# Side-chain changes in a minibinder for an Mth938-like protein

## The starting design

The starting design is a 67-residue minibinder modelled against an Mth938-like domain-containing protein from Pseudomonadota.

Target sequence: MIPPGPASGGRAPDDKTLPAPDPAQVQLIRSYGPGRFLISDREWRTPVLVTPRATTAWSVTRAEDLSLESLAALKVDPAPAEILVLGCGARAIFVPAGLRAALKAAGLALEVVDTGSACRIYNVLLAESRRVAAALIPL

Starting binder: QLPPPSPGEVARIYARFRRHLFEEAEEKGKSPEAARSLFREMVRLYETNPAYPSPDAAYFEVSKKIN

Folding the sequences together gives this model.
Amino acid sequence: MIPPGPASGGRAPDDKTLPAPDPAQVQLIRSYGPGRFLISDREWRTPVLVTPRATTAWSVTRAEDLSLESLAALKVDPAPAEILVLGCGARAIFVPAGLRAALKAAGLALEVVDTGSACRIYNVLLAESRRVAAALIPL
Amino acid sequence: QLPPPSPGEVARIYARFRRHLFEEAEEKGKSPEAARSLFREMVRLYETNPAYPSPDAAYFEVSKKIN
Repeated sequence: MIPPGPASGGRAPDDKTLPAPDPAQVQLIRSYGPGRFLISDREWRTPVLVTPRATTAWSVTRAEDLSLESLAALKVDPAPAEILVLGCGARAIFVPAGLRAALKAAGLALEVVDTGSACRIYNVLLAESRRVAAALIPL
Repeated sequence: QLPPPSPGEVARIYARFRRHLFEEAEEKGKSPEAARSLFREMVRLYETNPAYPSPDAAYFEVSKKIN
């Protein structure tokens, strides 16, 4: 039985010097509208978690159901996000202080906005090479 | 590119990006007046220069100046 040497995946370099993804492959939000996103070259009709390197379907359908567990896909990124932009749909919701504190303890500064604004903020932070992710509920 | 924002979206973008400029200025040790100046420039670019069809496009240009 081979011991489960952790693939050394727990130690990504902690710095802002990681190369940006190639423009053709970076997960840039190219469009949004009712019930949909165009991210890079792919259309999505579900809630999504977006990082510069990958987009995945998000299990949360209402922003109020955000939980740390629902963000597990963000943990597999070798350059983990420091900023999470939450796109709540048509308008921002209130996020309780306890959840904000739990996210901050996990290294995520939360921005809570409507989804249109979230897409634009994410794209800007992506272009600044910030470690940003977006959790987006479609309009 | 992203669709043109509605007037309501413009107002929300202004509020959000103003806050972001102040937060970024603080992170980089810049004065609040530097953030205010960049926000005013963002607004001016969007409102007067057709090369910037949305406030976020104008934001991208001014954010290059926050060293």

All structures here are predictions, and every effect on binding is computed from them rather than measured.

The binder's N-terminal loop lays Leu2, Pro3 and Pro5 around target Tyr32 and Arg120. Binder helix 1 follows the target helix bearing Ile121, Val124 and Leu125, a nonpolar patch bordered by acidic Glu111, Asp114 and Glu128. From binder helix 3, Asp56 forms a salt bridge with target Arg120, while Tyr59 and Ser63 hydrogen-bond to Glu128.

Each trial is compared with the template, the best design up to that point.

## Trial 1: Pro3Ile

Pro3Ile scores below the template. In the binder's loop, Pro3 rests against target Tyr32 and hydrogen-bonds through its backbone to Arg120. The variant cannot be placed reliably, so its contacts are unknown. Proline's ring may hold the backbone in a shape that serves both interactions.

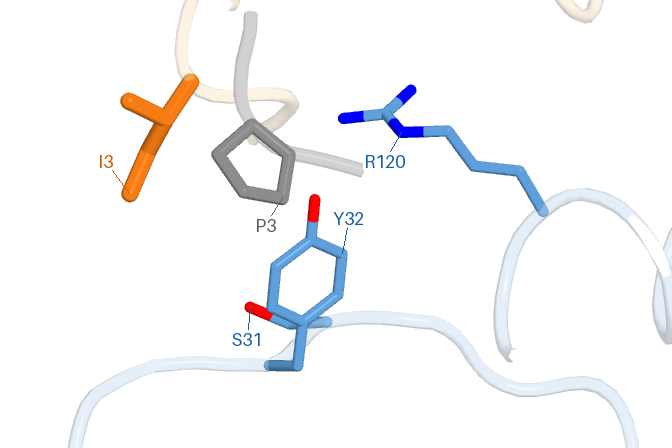
Pro3Ile laid onto the template's pose, with the old side chain gray, the new one orange, and target Ser31, Tyr32 and Arg120 blue. Here and below, any dashes link polar atoms that lie close in one sampled model; some don't hold up in repeat predictions, and the text doesn't count them.

## Trial 2: Ser63Asn

Ser63Asn scores level with the template. Either side chain can hydrogen-bond from helix 3 to target Glu128, so the amide seems to offer nothing beyond the hydroxyl. Ser63 stays.

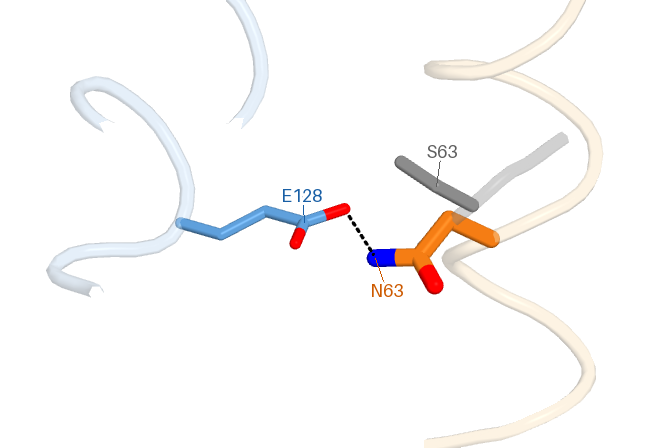
Ser63Asn beside target Glu128.

## Trial 3: Ile13Leu

With Ile13Leu, the binder is predicted to bind far more tightly, and this variant becomes the template. Isoleucine at this helix 1 position contacts only target Arg120, whereas leucine also reaches Ser117 and Ile121. Leucine branches farther from the backbone and generally suits helices better, which probably lets it settle closer against the target helix.

Neighboring contacts shift too: binder Glu9 trades its hydrogen bond to Tyr32 for contact with Gly116, His20 meets Glu128, and Phe17 leaves Ile121.

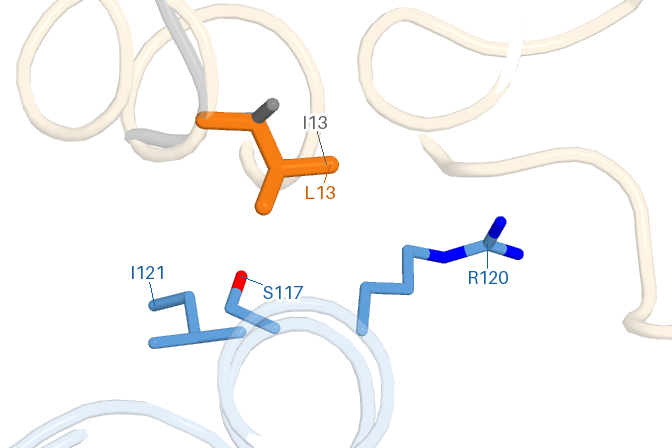
Ile13Leu with target Ser117, Arg120 and Ile121, the old binder laid onto the new pose.

## Trial 4: Arg16Phe

Arg16Phe brings a predicted gain and is carried forward. In the template, Arg16 of helix 1 lies against target Glu111 and Ile121 and pairs with the glutamate's charge. Phenylalanine gives up the salt bridge but covers both residues and extends to Leu125, while binder Glu9 regains its bond to Tyr32. A broad ring apparently serves this partly nonpolar surface better than a flexible, charged chain.

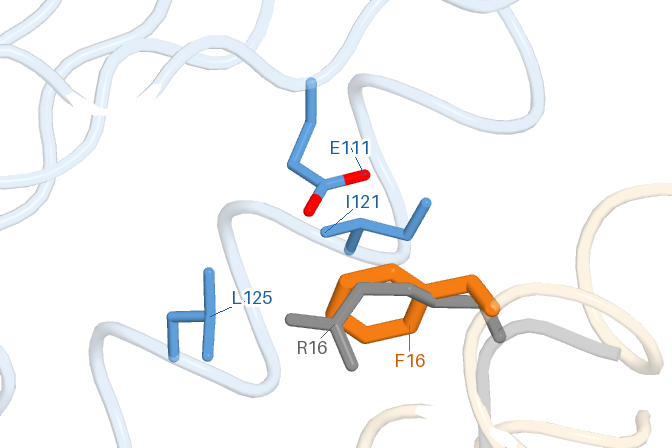
Arg16Phe among target Glu111, Ile121 and Leu125.

## Trial 5: Arg12Lys/Phe16Ser

Arg12Lys/Phe16Ser is computed to be strongly unfavorable. Lys12, like the arginine, only grazes target Asp114 and Ser117. Ser16 hydrogen-bonds to Glu111 but lacks the ring's packing, and binder His20 and Tyr59 lose their hydrogen bonds to Glu128. Removal of the ring is a plausible cause, although the two changes are not tested separately.

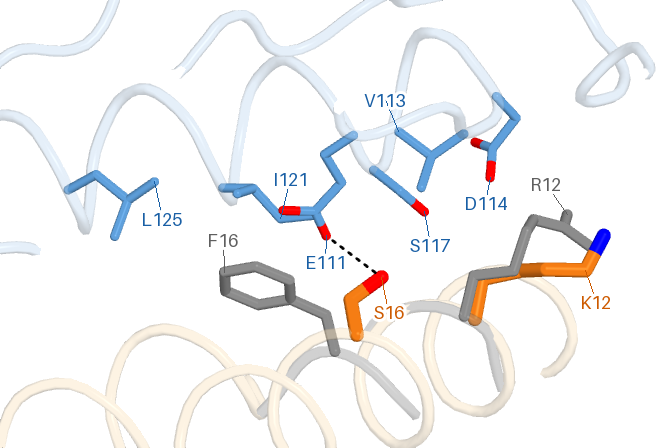
Arg12Lys/Phe16Ser facing target Glu111, Asp114, Ser117, Ile121 and Leu125.

## Trial 6: Phe16Trp

Phe16Trp is expected neither to help nor to hurt. Tryptophan covers target Glu111, Ile121 and Leu125 as phenylalanine does and adds a hydrogen bond to Glu111. That bond may only repay the cost of displacing water. The template keeps Phe16.

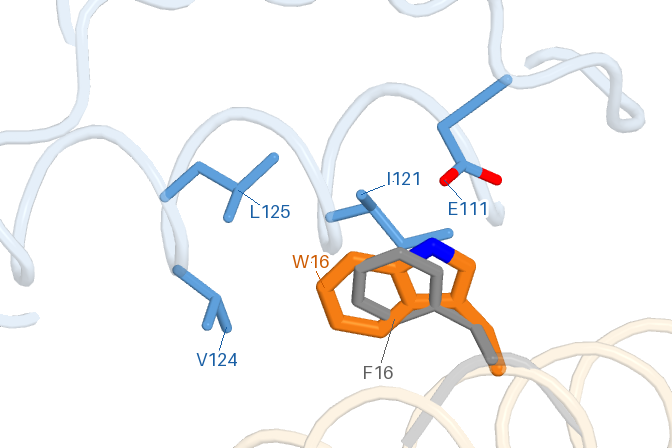
Phe16Trp with target Glu111, Ile121, Val124 and Leu125.

## Trial 7: Phe16Tyr

Predicted binding is essentially unchanged by Phe16Tyr, which is not adopted. Tyrosine stays against target Glu111 and Ile121 but misses Leu125. This suggests that an aromatic face over Glu111 and Ile121 matters more than reaching the leucine.

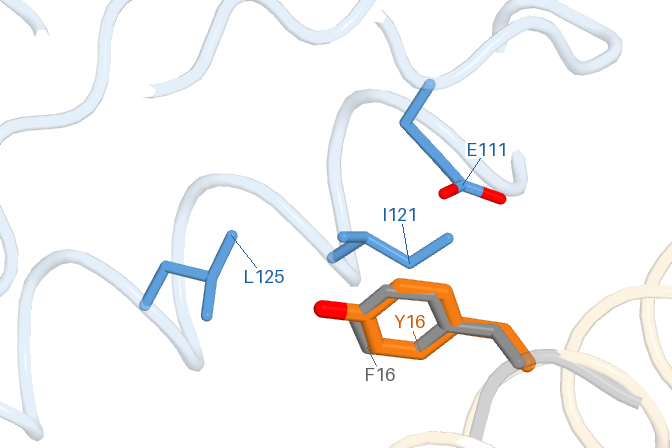
Phe16Tyr near target Glu111, Ile121 and Leu125.

## Trial 8: Phe60Leu

Phe60Leu is computed to be neutral. On helix 3, Phe60 touches target Val124 and Ala127, while the smaller leucine reaches only Val124. The alanine contact appears to be worth little, and the template stands.

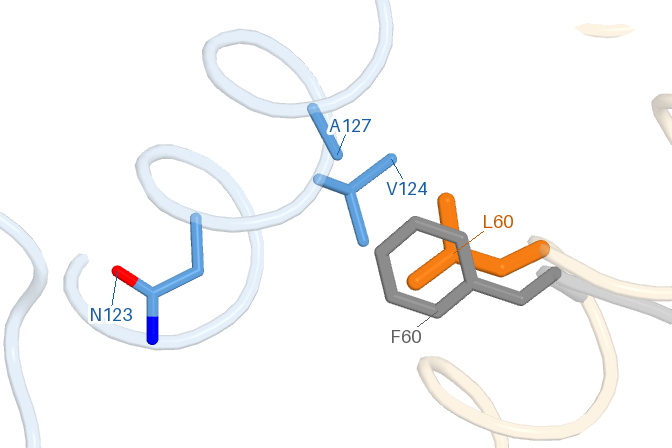
Phe60Leu opposite target Asn123, Val124 and Ala127.

## Trial 9: Phe16Leu/Phe17Trp

Phe16Leu/Phe17Trp produces a large predicted loss. Leu16 retains target Ile121 but loses Glu111 and Leu125, while Trp17 adds Ile121 to the existing Val124 contact. Binder His20 and Tyr59 no longer hydrogen-bond to Glu128. The missing ring at 16, the extra bulk at 17, or both may alter how the helices sit.

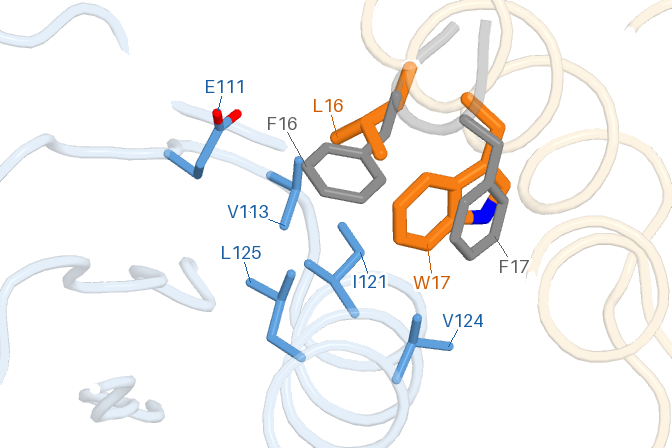
Phe16Leu/Phe17Trp with target Glu111, Val113, Ile121, Val124 and Leu125.

## Trial 10: Phe17Ile/Phe60His

Phe17Ile/Phe60His scores about the same as the template and is not kept. Both phenylalanines lean on target Val124, and Phe60 also on Ala127, yet neither replacement makes a lasting contact. Binder Leu13 also slips away from Ser117 and Ile121. The contacts do not explain why these losses are tolerated.

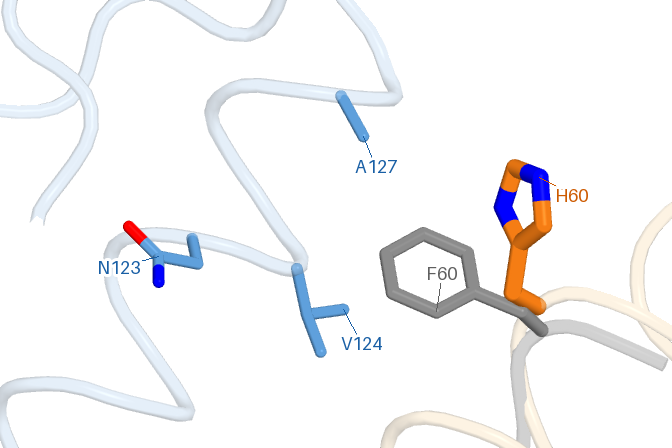
Phe60His near target Asn123, Val124 and Ala127.

## Trial 11: His20Arg

The His20Arg variant is predicted to bind much more weakly. His20, on helix 1, hydrogen-bonds to target Glu128. Arginine makes a salt bridge there and touches Leu125, but also brings its charge close to target Arg130. That repulsion may outweigh the new pairing, particularly as the backbone bond between binder Leu2 and target Arg30 is also lost.

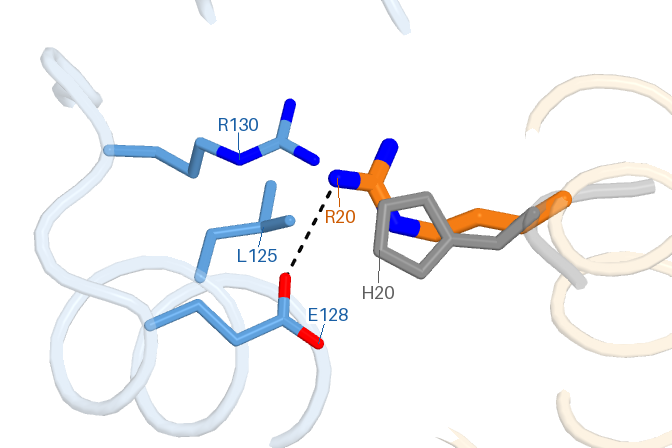
His20Arg among target Leu125, Glu128 and Arg130.

## Trial 12: Pro5Glu

Pro5Glu is expected to hurt considerably. Pro5 lies against target Arg120, and glutamate keeps that contact while adding a salt bridge. However, binder Leu2 loses its backbone bond to Arg30. The stiffness that proline gives this loop is probably worth more than an extra ion pair.

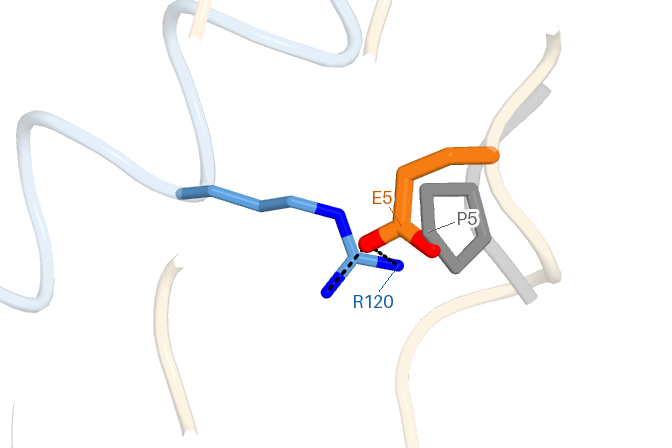
Pro5Glu beside target Arg120.

## Trial 13: Phe60Glu

Phe60Glu yields no clear predicted gain or loss, so Phe60 remains. Glutamate merely brushes target Val124, where the ring meets both Val124 and Ala127. Together with the leucine and histidine variants, this suggests that position 60 contributes little.

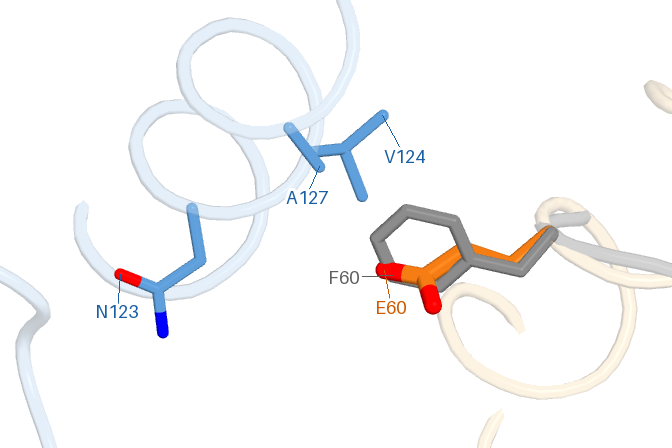
Phe60Glu with target Asn123, Val124 and Ala127.

## Trial 14: Pro4Glu/Tyr59Phe

Pro4Glu/Tyr59Phe scores on a par with the template, which is retained. Loop position 4 has only glancing contact with target Arg120 in either form. On helix 3, Phe59 keeps Val124 but loses tyrosine's packing and hydrogen bond with Glu128. The backbone bond from binder Leu2 to Arg30 disappears here too, so its absence alone is unlikely to explain the earlier losses.

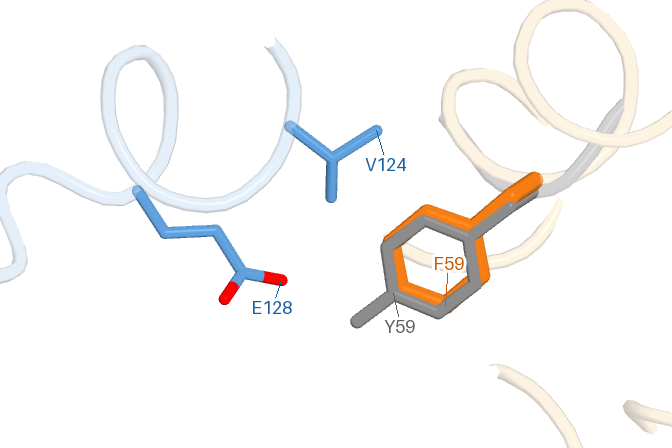
Tyr59Phe beside target Val124 and Glu128.

## Trial 15: Leu2Tyr

Leu2Tyr is computed to be unfavorable. Leu2 tucks against target Tyr32 and Arg120 and pairs its backbone with Arg30. Tyrosine spreads farther, onto Ile29, Arg30, Ser31 and Cys119, and hydrogen-bonds to Asn123 and the Ile29 backbone, but lacks the backbone pairing. The wider contact does not account for the result; perhaps fitting the ring strains the loop.

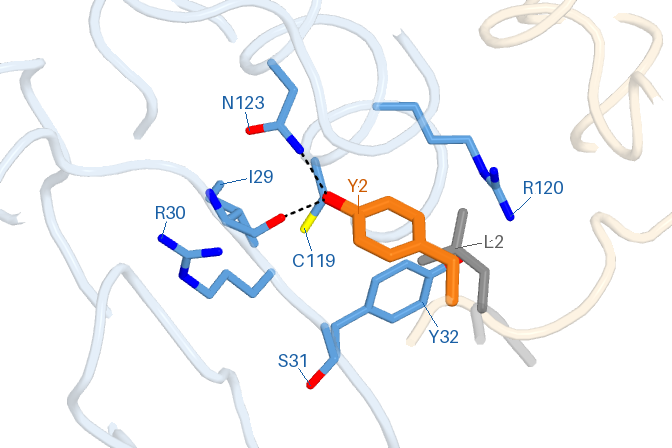
Leu2Tyr among target Ile29, Arg30, Ser31, Tyr32, Cys119, Arg120 and Asn123.

## Trial 16: Asp56Tyr

Asp56Tyr scores far below the template. Asp56 sits against target Arg120 and balances its charge from helix 3. No dependable binding arrangement emerges for the variant. A bulky, neutral ring cannot supply the salt bridge and may crowd an arginine on which the binder's loop and helix 1 also converge.

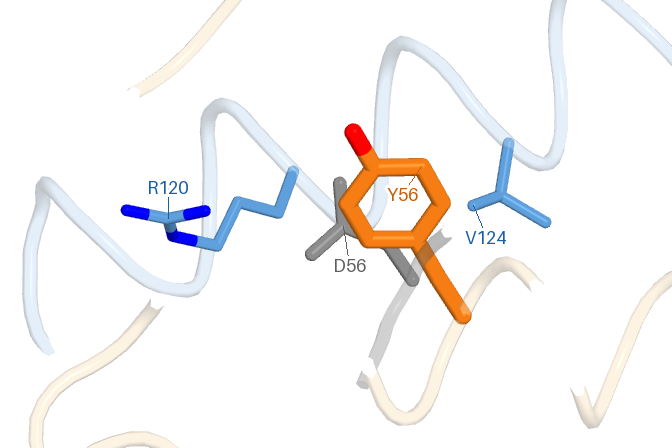
Asp56Tyr with target Arg120 and Val124.

## Trial 17: Arg12Ser/Glu24Lys

Arg12Ser/Glu24Lys is expected to help, and both helix 1 changes are kept. Where Arg12 only skims target Asp114 and Ser117, serine hydrogen-bonds to Asp114. Lys24 replaces a like-charge approach to Glu128 with a salt bridge. Backbone hydrogen bonds also appear from binder Gln1 to Ser31 and from Glu9 to Ser117. Both changes plausibly suit the target's acidic border, but neither can be credited alone.

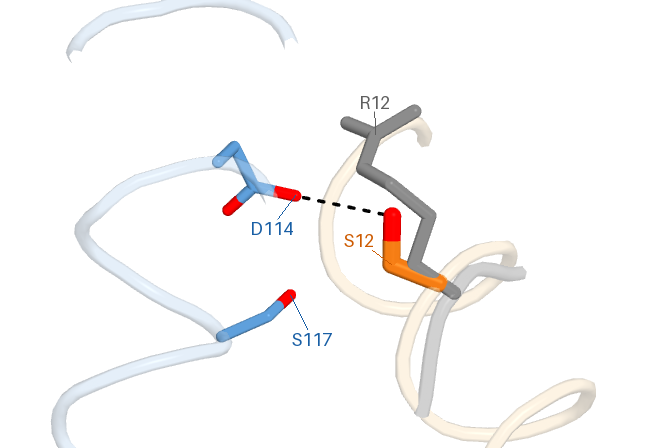
Arg12Ser beside target Asp114 and Ser117.

## The final design

The best design overall carries Arg12Ser/Ile13Leu/Arg16Phe/Glu24Lys. Its interface is modelled with confidence, and it is predicted to bind far more tightly than the starting design.

Final binder: QLPPPSPGEVASLYAFFRRHLFEKAEEKGKSPEAARSLFREMVRLYETNPAYPSPDAAYFEVSKKIN

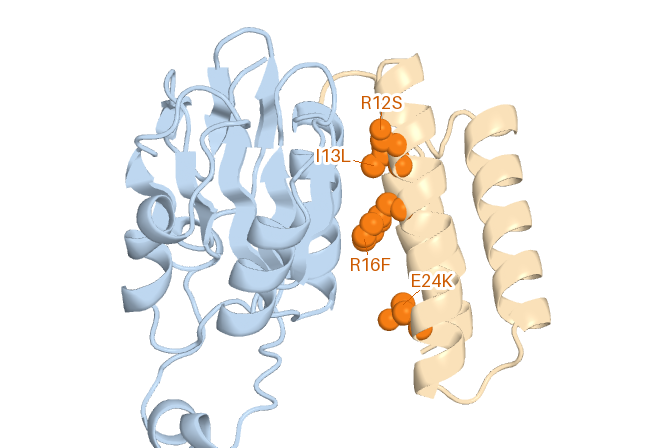
The final complex, with the target pale blue, the binder pale orange and the changed side chains as orange spheres.

## What this target wants from a binder

The predictions favor a close fit around target Arg120 and Ile121. On binder helix 1, that means leucine at 13, the largest gain from a single change, and an aromatic ring at 16, where phenylalanine, tyrosine and tryptophan score alike. Leu2, Pro3 and Pro5 in the binder's loop and acidic Asp56 on helix 3 complete the enclosure of Arg120.

Along the target's acidic border, the predictions favor histidine over arginine at binder position 20, and Ser12 together with Lys24. Positions 4, 59, 60 and 63 tolerate the changes tried.

The computed losses argue against replacing Pro3 or Pro5, putting tyrosine at 2 or 56, or using combinations that remove the ring at 16. An added salt bridge is no assurance of a predicted gain, especially if it costs a loop proline or brings positive charge close to target Arg130.